The target is the anti-sigma factor antagonist from Lentzea albidocapillata.

Target sequence: MTSNPLFVVDREAVDGNLILRAAGEIDGDTVRLLDDAAAKAIESASALVVVDLTDVTFIGSTGLNELLAVTEDCRARDLTLVIAAPPGTVARRIVEISGLWDHLAVADSVSEAVSRRREHRP

Starting minibinder sequence: SEEDKRYLIRILIELLELIGKYDPDNEEARKSVESAIEGIKNNASSEELKRKERDMKDIFEKYAKNEEVLKIFEIVLKFLENYIKSQ

Folding the sequences together gives this model.
Amino acid sequence: MTSNPLFVVDREAVDGNLILRAAGEIDGDTVRLLDDAAAKAIESASALVVVDLTDVTFIGSTGLNELLAVTEDCRARDLTLVIAAPPGTVARRIVEISGLWDHLAVADSVSEAVSRRREHRP
Amino acid sequence: SEEDKRYLIRILIELLELIGKYDPDNEEARKSVESAIEGIKNNASSEELKRKERDMKDIFEKYAKNEEVLKIFEIVLKFLENYIKSQ
Repeated sequence: MTSNPLFVVDREAVDGNLILRAAGEIDGDTVRLLDDAAAKAIESASALVVVDLTDVTFIGSTGLNELLAVTEDCRARDLTLVIAAPPGTVARRIVEISGLWDHLAVADSVSEAVSRRREHRP
Repeated sequence: SEEDKRYLIRILIELLELIGKYDPDNEEARKSVESAIEGIKNNASSEELKRKERDMKDIFEKYAKNEEVLKIFEIVLKFLENYIKSQ
């Protein structure tokens, strides 16, 4: 049996915001990597966690469920989760057709997610 | 589209695998998901797919016991509904 393409999560702090970078496929075999990274981010973050899906090539129902769960966990702790899913990417299309758009906070880029939360006034 | 069809089939298979892992005695749920997959593969009509969706909802509500399976089911249903609407 060939293994699934690798899912890679990379953590970085940008201006005090925590960025989780994902690449490859988020499925039942790899979702635990996202779970683990999100849990650590929630413990460490001061206001904002960004999950960057730019280089994700597939996200299944288990991955979408995890994003919903992390969004709720963040909300319960007065943190904000933003999903960076640029137009034209696989992740963007999946979220758009999922019916979950109103349940997830989606930005066009990591930069937009960070700028919007820090500088935005209604 | 053919990509949307392949994606939907793939996430229905994910659900089938979760049923097998966390709710293995639930033959009704397994059969209902398999029926939906077959319908999609065979280009069943919107009306037939809506009937399969209603059957799955009834079966999962009545027989499914695992919380994670039910959460994944709700997500998969959204994709199925969108697929049906897109014709």

All structures and binding effects described here were computed, and none was measured in an experiment.

## Mutant 1: K78R

K78, in helix 4 of the binder, lay against the target's loop residues G99 and L100. Replacing it with arginine was predicted to improve binding, and this mutant became the running best. R78 kept the contact with L100 and formed a hydrogen bond to the backbone of G99. Both residues are positively charged, so the gain probably came from arginine's longer reach and its flat guanidinium group, which is well suited to donating hydrogen bonds to an exposed carbonyl.

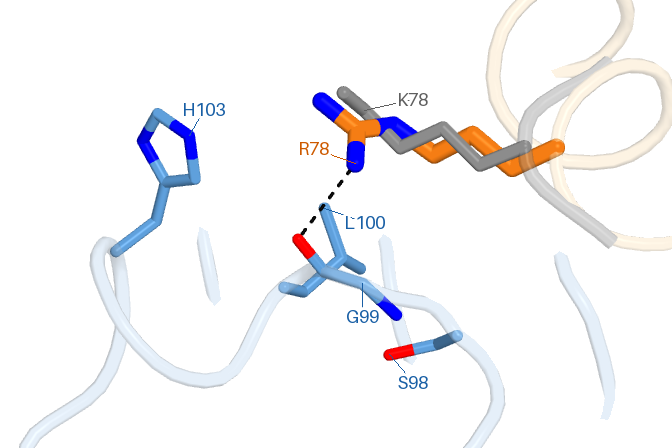
K78R beside target residues S98, G99, L100 and H103, with the old side chain in gray, the new one in orange and the target's residues in blue. Throughout, dashed lines are the polar contacts of just the one model drawn; only those that persist from model to model count as bonds in the text.

## Mutant 2: G39A

G39 sat in the binder's helix 2 and had no persistent contact with the target. With alanine there, predicted affinity was essentially unchanged, and the running best kept its glycine. A39 also stayed clear of the target. Alanine generally favors a helix more than glycine does, but any such benefit did not show in the binding prediction.

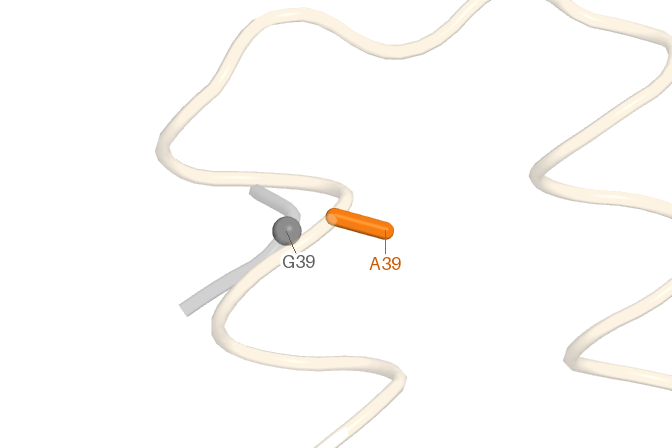
G39A, with no target residue near enough to be drawn.

## Mutant 3: L77A

L77 belonged to helix 4 of the binder but made no lasting contact with the target. The alanine mutant came out level with the running best in the prediction and was not kept. A77 made no contact either. Although it neighbors R78 in sequence, this side chain apparently contributed little to the interface.

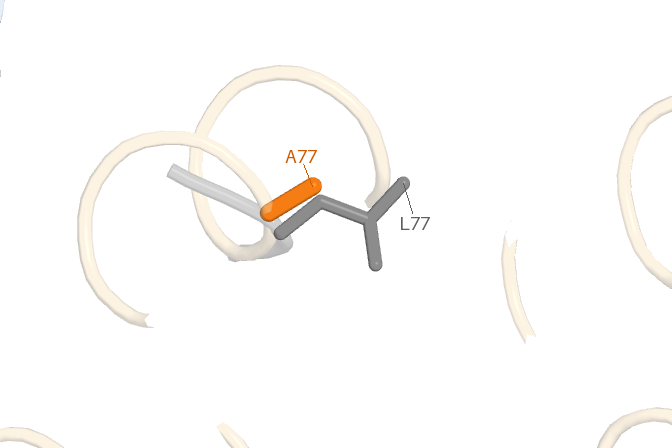
L77A, where the target lies too far away for any of its residues to appear.

## Mutant 4: R10F

R10, in the binder's helix 1, formed salt bridges with the target's E25 and D27 and rested against its F58. Phenylalanine at this position was predicted to impair binding severely, and the replacement was dropped. The mutant could not be placed on the target with confidence, so its contacts cannot be described. A likely explanation is that an aromatic ring, although compatible with F58 in principle, left the acidic loop residues without a positive partner.

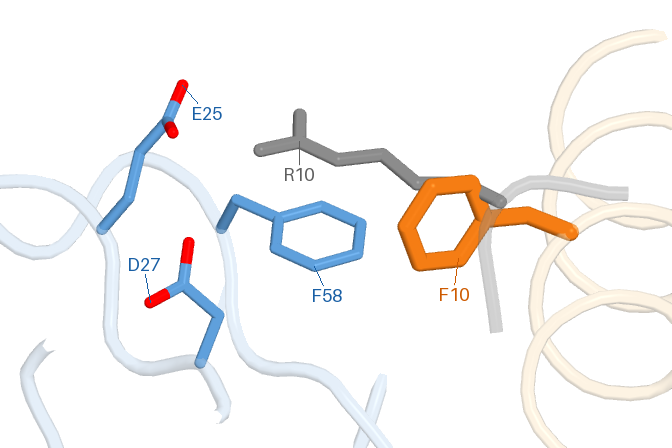
R10F with target residues E25, D27 and F58.

## Mutant 5: R10N and E68N

This mutant put asparagine at two binder positions: R10, the partner of the target's E25, D27 and F58, and E68 in helix 4, which was hydrogen-bonded to the target's N65. Predicted affinity decreased, and neither replacement was carried forward. Neither asparagine held a contact with the target. A short, neutral side chain cannot form the salt bridges of R10, which fits the result with phenylalanine, but the lost bond to N65 may also have contributed.

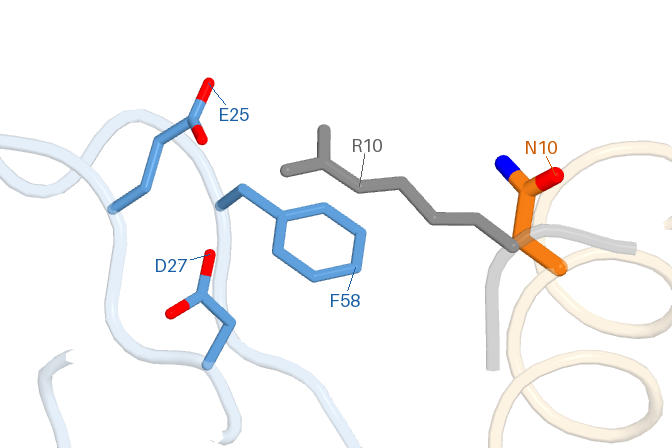
R10N with target residues E25, D27 and F58.

## Mutant 6: E14S and R78A

In the binder's helix 1, E14 made hydrogen bonds to both the backbone and the side chain of the target's S61, while R78 bonded to the G99 backbone and touched L100. Shortening them to serine and alanine put the mutant far behind in the prediction, and the running best stood.

S14 lost hold of the target, and A78 only grazed S98, G99 and L100. The binder's Y7 gave up its hydrogen bond to the backbone of target I59 and picked up contacts with V90 and I97, while the binder's I75 reached L100. These nonpolar gains evidently did not compensate. The loss of polar anchors on both helices was the probable cause, though the share of each replacement is unknown.

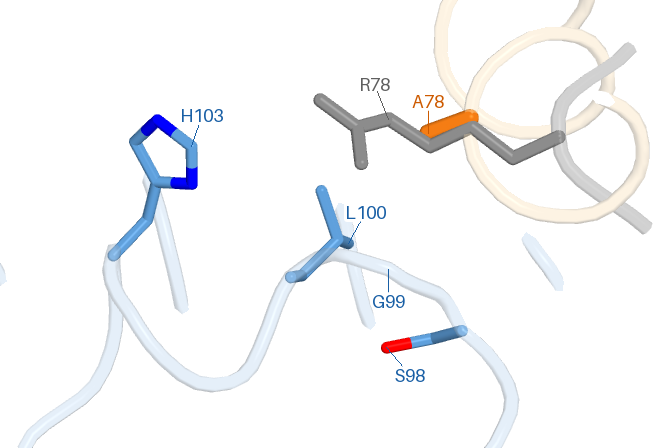
R78A next to target residues S98, G99, L100 and H103.

## Mutant 7: F79L

F79, in helix 4 of the binder, nestled against the target's L64, I94, I97 and S98, a largely hydrophobic patch. Leucine made no appreciable difference to predicted binding, so phenylalanine stayed. L79 still touched I97 and S98 but no longer reached L64 or I94, and the binder's Y7 gained a contact with I97. The patch seemed to tolerate a smaller side chain that was still nonpolar, perhaps helped by the added contact from Y7.

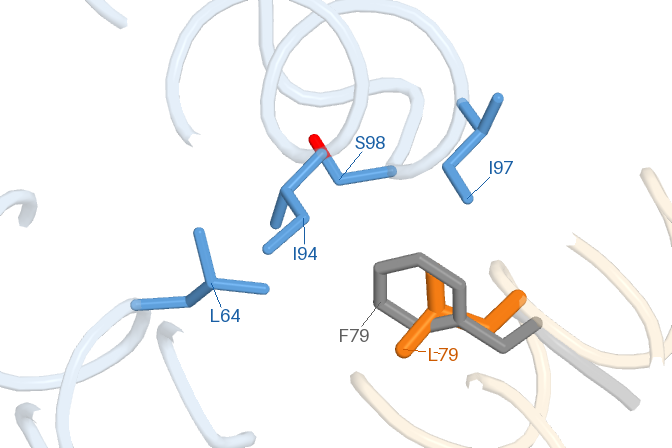
F79L among target residues L64, I94, I97 and S98.

## Mutant 8: N82F

N82, near the end of the binder's helix 4, had bonded to the backbone of target I97 in the starting design but only brushed that residue in the running best. With phenylalanine in its place, the mutant came out ahead in the prediction and became the new running best, carrying K78R and N82F. F82 lay against I97, and the binder's R78 gained a hydrogen bond to the backbone of target S98. The broad ring may have covered the isoleucine better than the loosely engaged amide had, and the new bond from R78 may have helped.

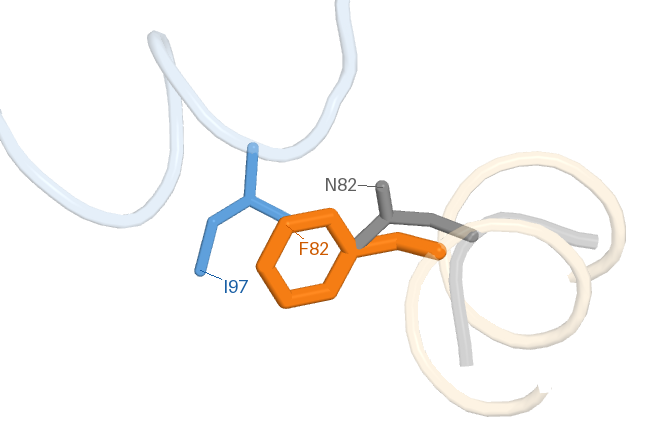
N82F beside the target's I97.

## Mutant 9: F82M

The binder's F82, whose partner on the target was I97, was next replaced with methionine. Predicted affinity decreased sharply, and F82 was retained. M82 still touched I97, and the binder's E14 even gained a contact with target G60, so the contacts do not explain the size of the drop. A flexible chain may have been a poor substitute for a rigid ring, and being hydrophobic was evidently not enough.

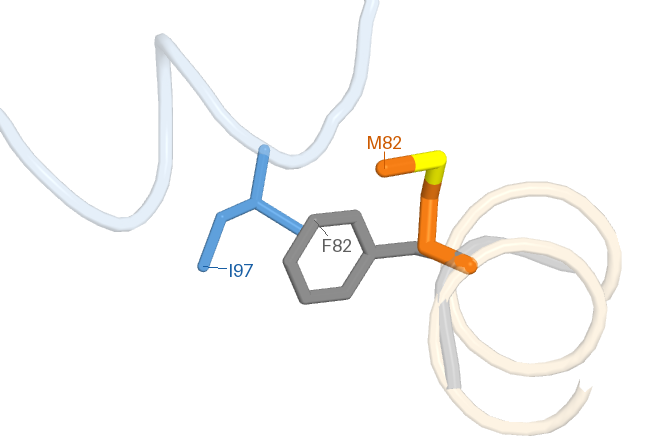
F82M beside the target's I97.

## Mutant 10: S1K and I72L

S1, at the binder's N-terminus, had no stable contact with the target, whereas I72 in helix 4 sat against the target's S61, T62 and N65. Replacing them with lysine and leucine was predicted to impair binding greatly, and both replacements were discarded.

K1 remained off the interface, and L72 kept S61 and T62 but lost N65. Elsewhere in the binder, E14 lost a hydrogen bond to the backbone of target G28, and R78 lost its hold on G99 and L100. Leucine branches farther from the backbone than isoleucine, which may have changed how helix 4 was seated. That makes I72L the likelier cause, although it was not tested alone.

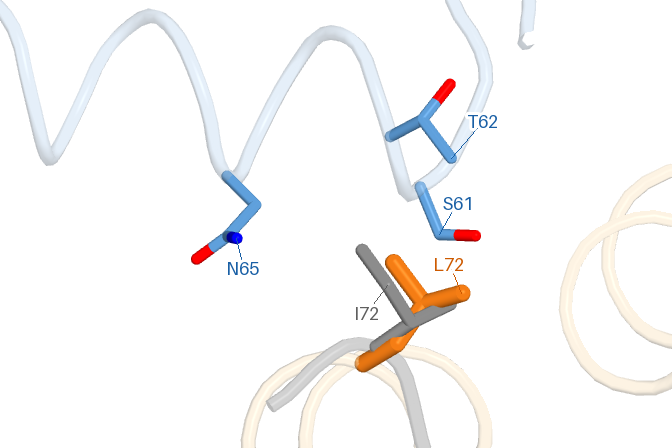
I72L with target residues S61, T62 and N65.

## Mutant 11: F82V

Valine was another replacement for the binder's F82, which rested on target I97. This mutant fell behind in the prediction and was set aside. V82 also touched I97, and no other contact changed. Its small, branched side chain probably covered less of the isoleucine. Size alone cannot account for this position, however, because the larger methionine had fared worse.

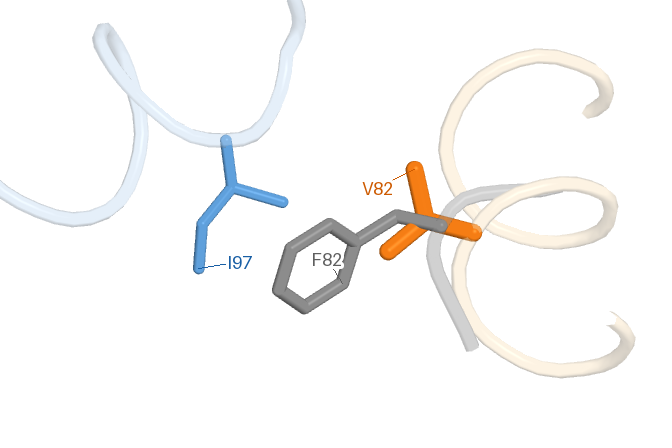
F82V beside the target's I97.

## Mutant 12: V76L

V76, in the binder's helix 4, made only glancing contact with the target's S61. Leucine there was predicted to impair binding, so the running best kept valine. L76 was no more engaged with S61, and the binder's E14 lost its hydrogen bond to that serine's side chain. The extra bulk may have disturbed the polar arrangement around S61 without adding useful contact.

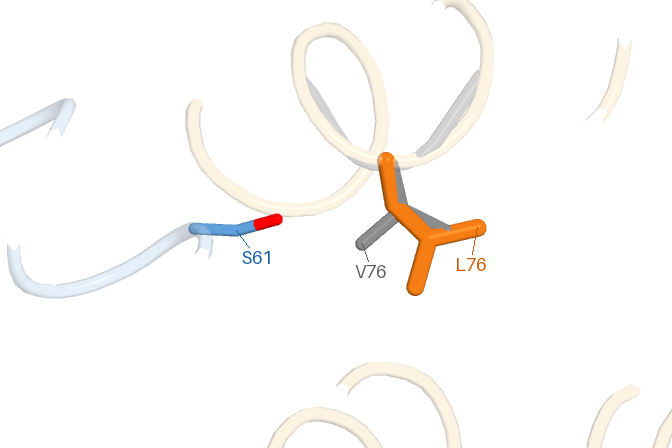
V76L near the target's S61.

## Mutant 13: I11Q and E68Y

I11, in helix 1 of the binder, lay against the target's G60, and E68 in helix 4 was hydrogen-bonded to the target's N65. With glutamine at position 11 and tyrosine at position 68, predicted affinity increased. Both replacements joined K78R and N82F in the running best.

Q11 kept the G60 contact and added hydrogen bonds to the backbones of I59 and S61 and to the S61 side chain. Y68 traded the N65 bond for a contact with T62. Along the binder's helix 1, D4 gained a contact with target I97, Y7 moved from F58 and the I59 backbone toward V90 and R93, and R10 lost its salt bridge with D27. Glutamine can both donate and accept hydrogen bonds, so it plausibly suited this exposed target backbone better than isoleucine did. Neither replacement was tested alone, so the gain belongs to the pair.

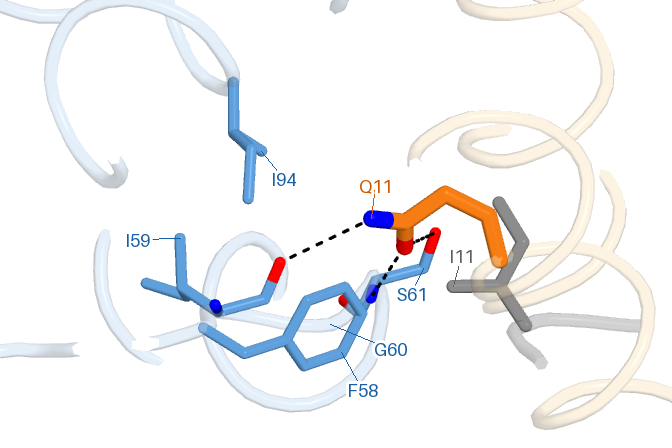
I11Q with target residues F58, I59, G60, S61 and I94.

## Mutant 14: F79D

Aspartate replaced the binder's F79, which was in contact with the target's L64, I94, I97 and S98. The mutant came out well behind in the prediction and was not adopted. D79 retained only S98. The binder's Q11 lost its bond to the I59 backbone, Y68 left T62, and Y7 shifted from R93 back to F58. A short, charged side chain probably left the hydrophobic patch uncovered and was costly to shield from water, a problem that leucine had not posed.

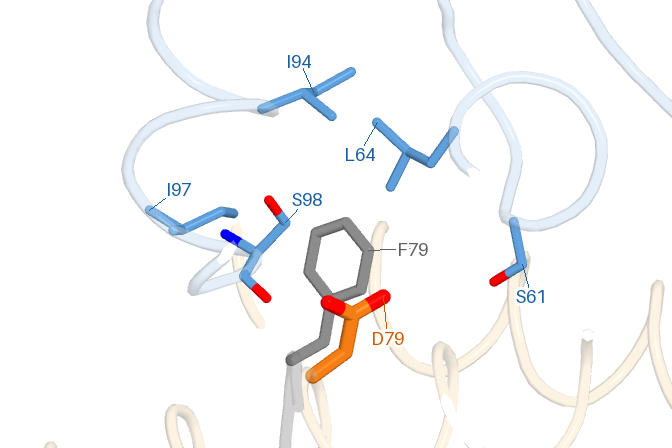
F79D among target residues S61, L64, I94, I97 and S98.

## Mutant 15: F82N

This replacement returned the binder's F82, still lying on target I97, to the original asparagine. Predicted affinity stayed about the same, and the running best kept F82. N82 formed a hydrogen bond to the I97 backbone, while the binder's Y68 lost contact with target T62.

The advantage of phenylalanine therefore seemed to depend on the rest of the design. Asparagine had only brushed I97 before mutant 8, but here it made a bond that may have offset the missing ring. Methionine and valine had offered neither a ring nor a side chain able to make that bond.

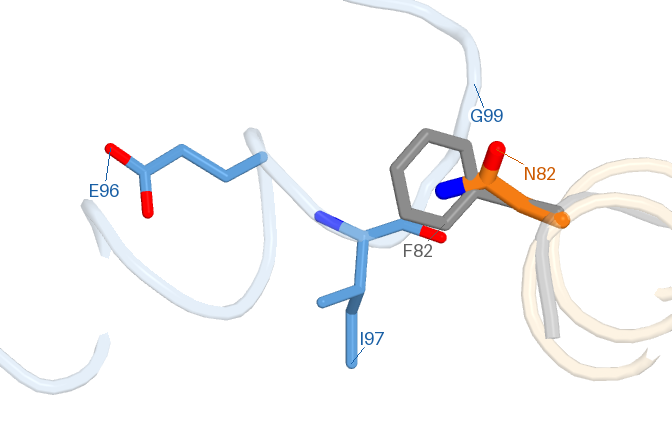
F82N near target residues E96, I97 and G99.

## Mutant 16: F79K

The binder's F79, set against the target's L64, I94, I97 and S98, was replaced with lysine. The prediction showed a large decrease in affinity, and F79 stayed. Like aspartate, K79 touched only S98. The binder's Q11 lost its hydrogen bonds with S61 and Y7 lost I97, although E14 gained a contact with target D27. Since both charges fared badly while leucine was tolerated, this patch most likely needs a nonpolar partner.

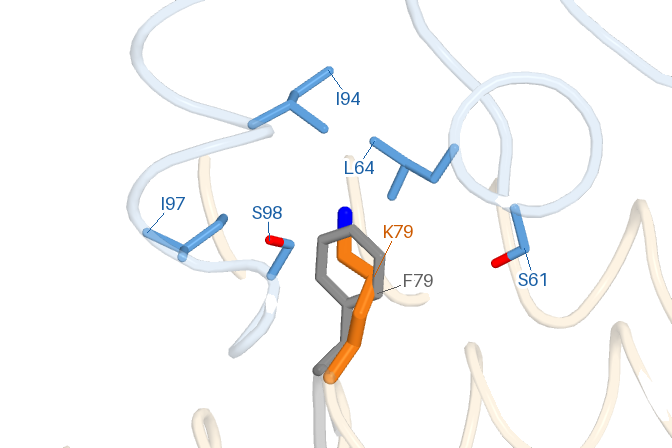
F79K among target residues S61, L64, I94, I97 and S98.

## Mutant 17: K71R

K71, in the binder's helix 4, made marginal contact with the target's N65. Arginine was predicted neither to improve nor to impair binding noticeably, and it was not kept. R71 was just as loosely engaged with N65. The binder's Y7 regained target F58, and Y68 lost T62. The same exchange had helped at position 78, but here arginine found no new hydrogen bond, which probably explains the difference.

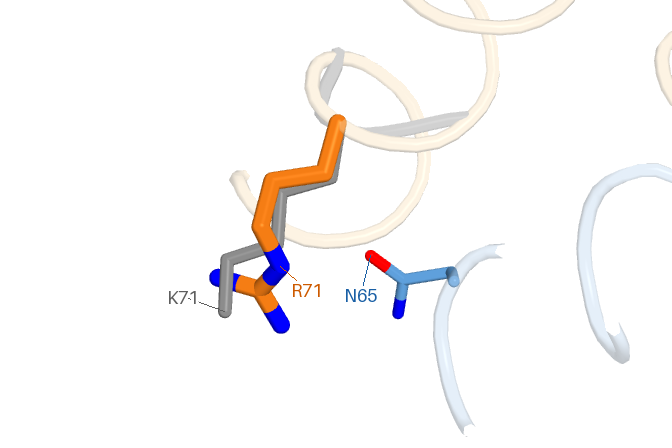
K71R near the target's N65.

## What the predictions favor

The best design overall was mutant 13, which carried I11Q, E68Y, K78R and N82F. It came out far ahead of the starting design in predicted binding, and its interface was modelled with confidence.

Final sequence: SEEDKRYLIRQLIELLELIGKYDPDNEEARKSVESAIEGIKNNASSEELKRKERDMKDIFEKYAKNEYVLKIFEIVLRFLEFYIKSQ

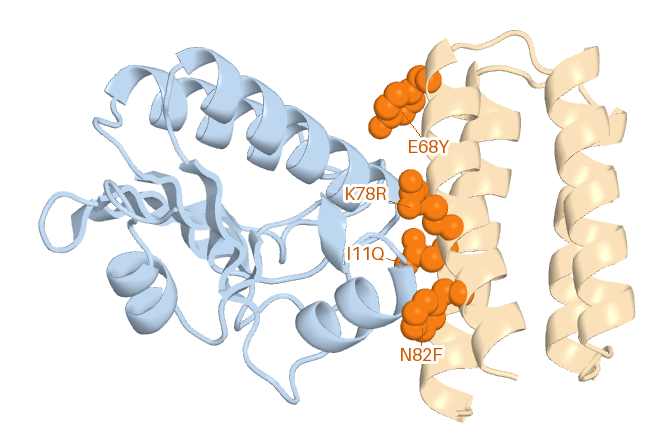
The whole final complex, with the target in pale blue, the binder in pale orange and the side chains that differ from the start as orange spheres.

Binder helices 1 and 4 carried the interface. On helix 1, the predictions favor a long, positive side chain at position 10, where arginine paired with the target's E25 and lay against F58. They also favor hydrogen-bonding side chains facing the target's I59 to T62. In the final design, Q11 bonded to I59 and S61, and E14 to G28, S61 and T62, although neither position was changed in isolation. The binder's D4 formed a salt bridge with target R93, Y7 covered V90, R93, I94 and I97, and L18 touched T62, but these positions were never varied.

On helix 4, the predictions favor a sizable nonpolar residue, phenylalanine or leucine, at position 79 over the target's hydrophobic patch, and arginine at position 78 to reach the G99 backbone. At position 82 they favor phenylalanine against I97, with asparagine comparable when it bonded to that residue's backbone. The binder's I72 and I75 lay along the target helix bearing S61 and N65, and Y68 touched T62, a contact that could be lost with little predicted cost.

The predictions argue against a charge at binder position 79, loss of the arginine at 10, methionine or valine at 82, leucine at 76, and shortening positions 14 and 78 together. Leucine at 72 also warrants caution, though it was tested only alongside S1K. The replacements tried at positions 39, 71 and 77, which had little or no contact with the target, brought no predicted gain.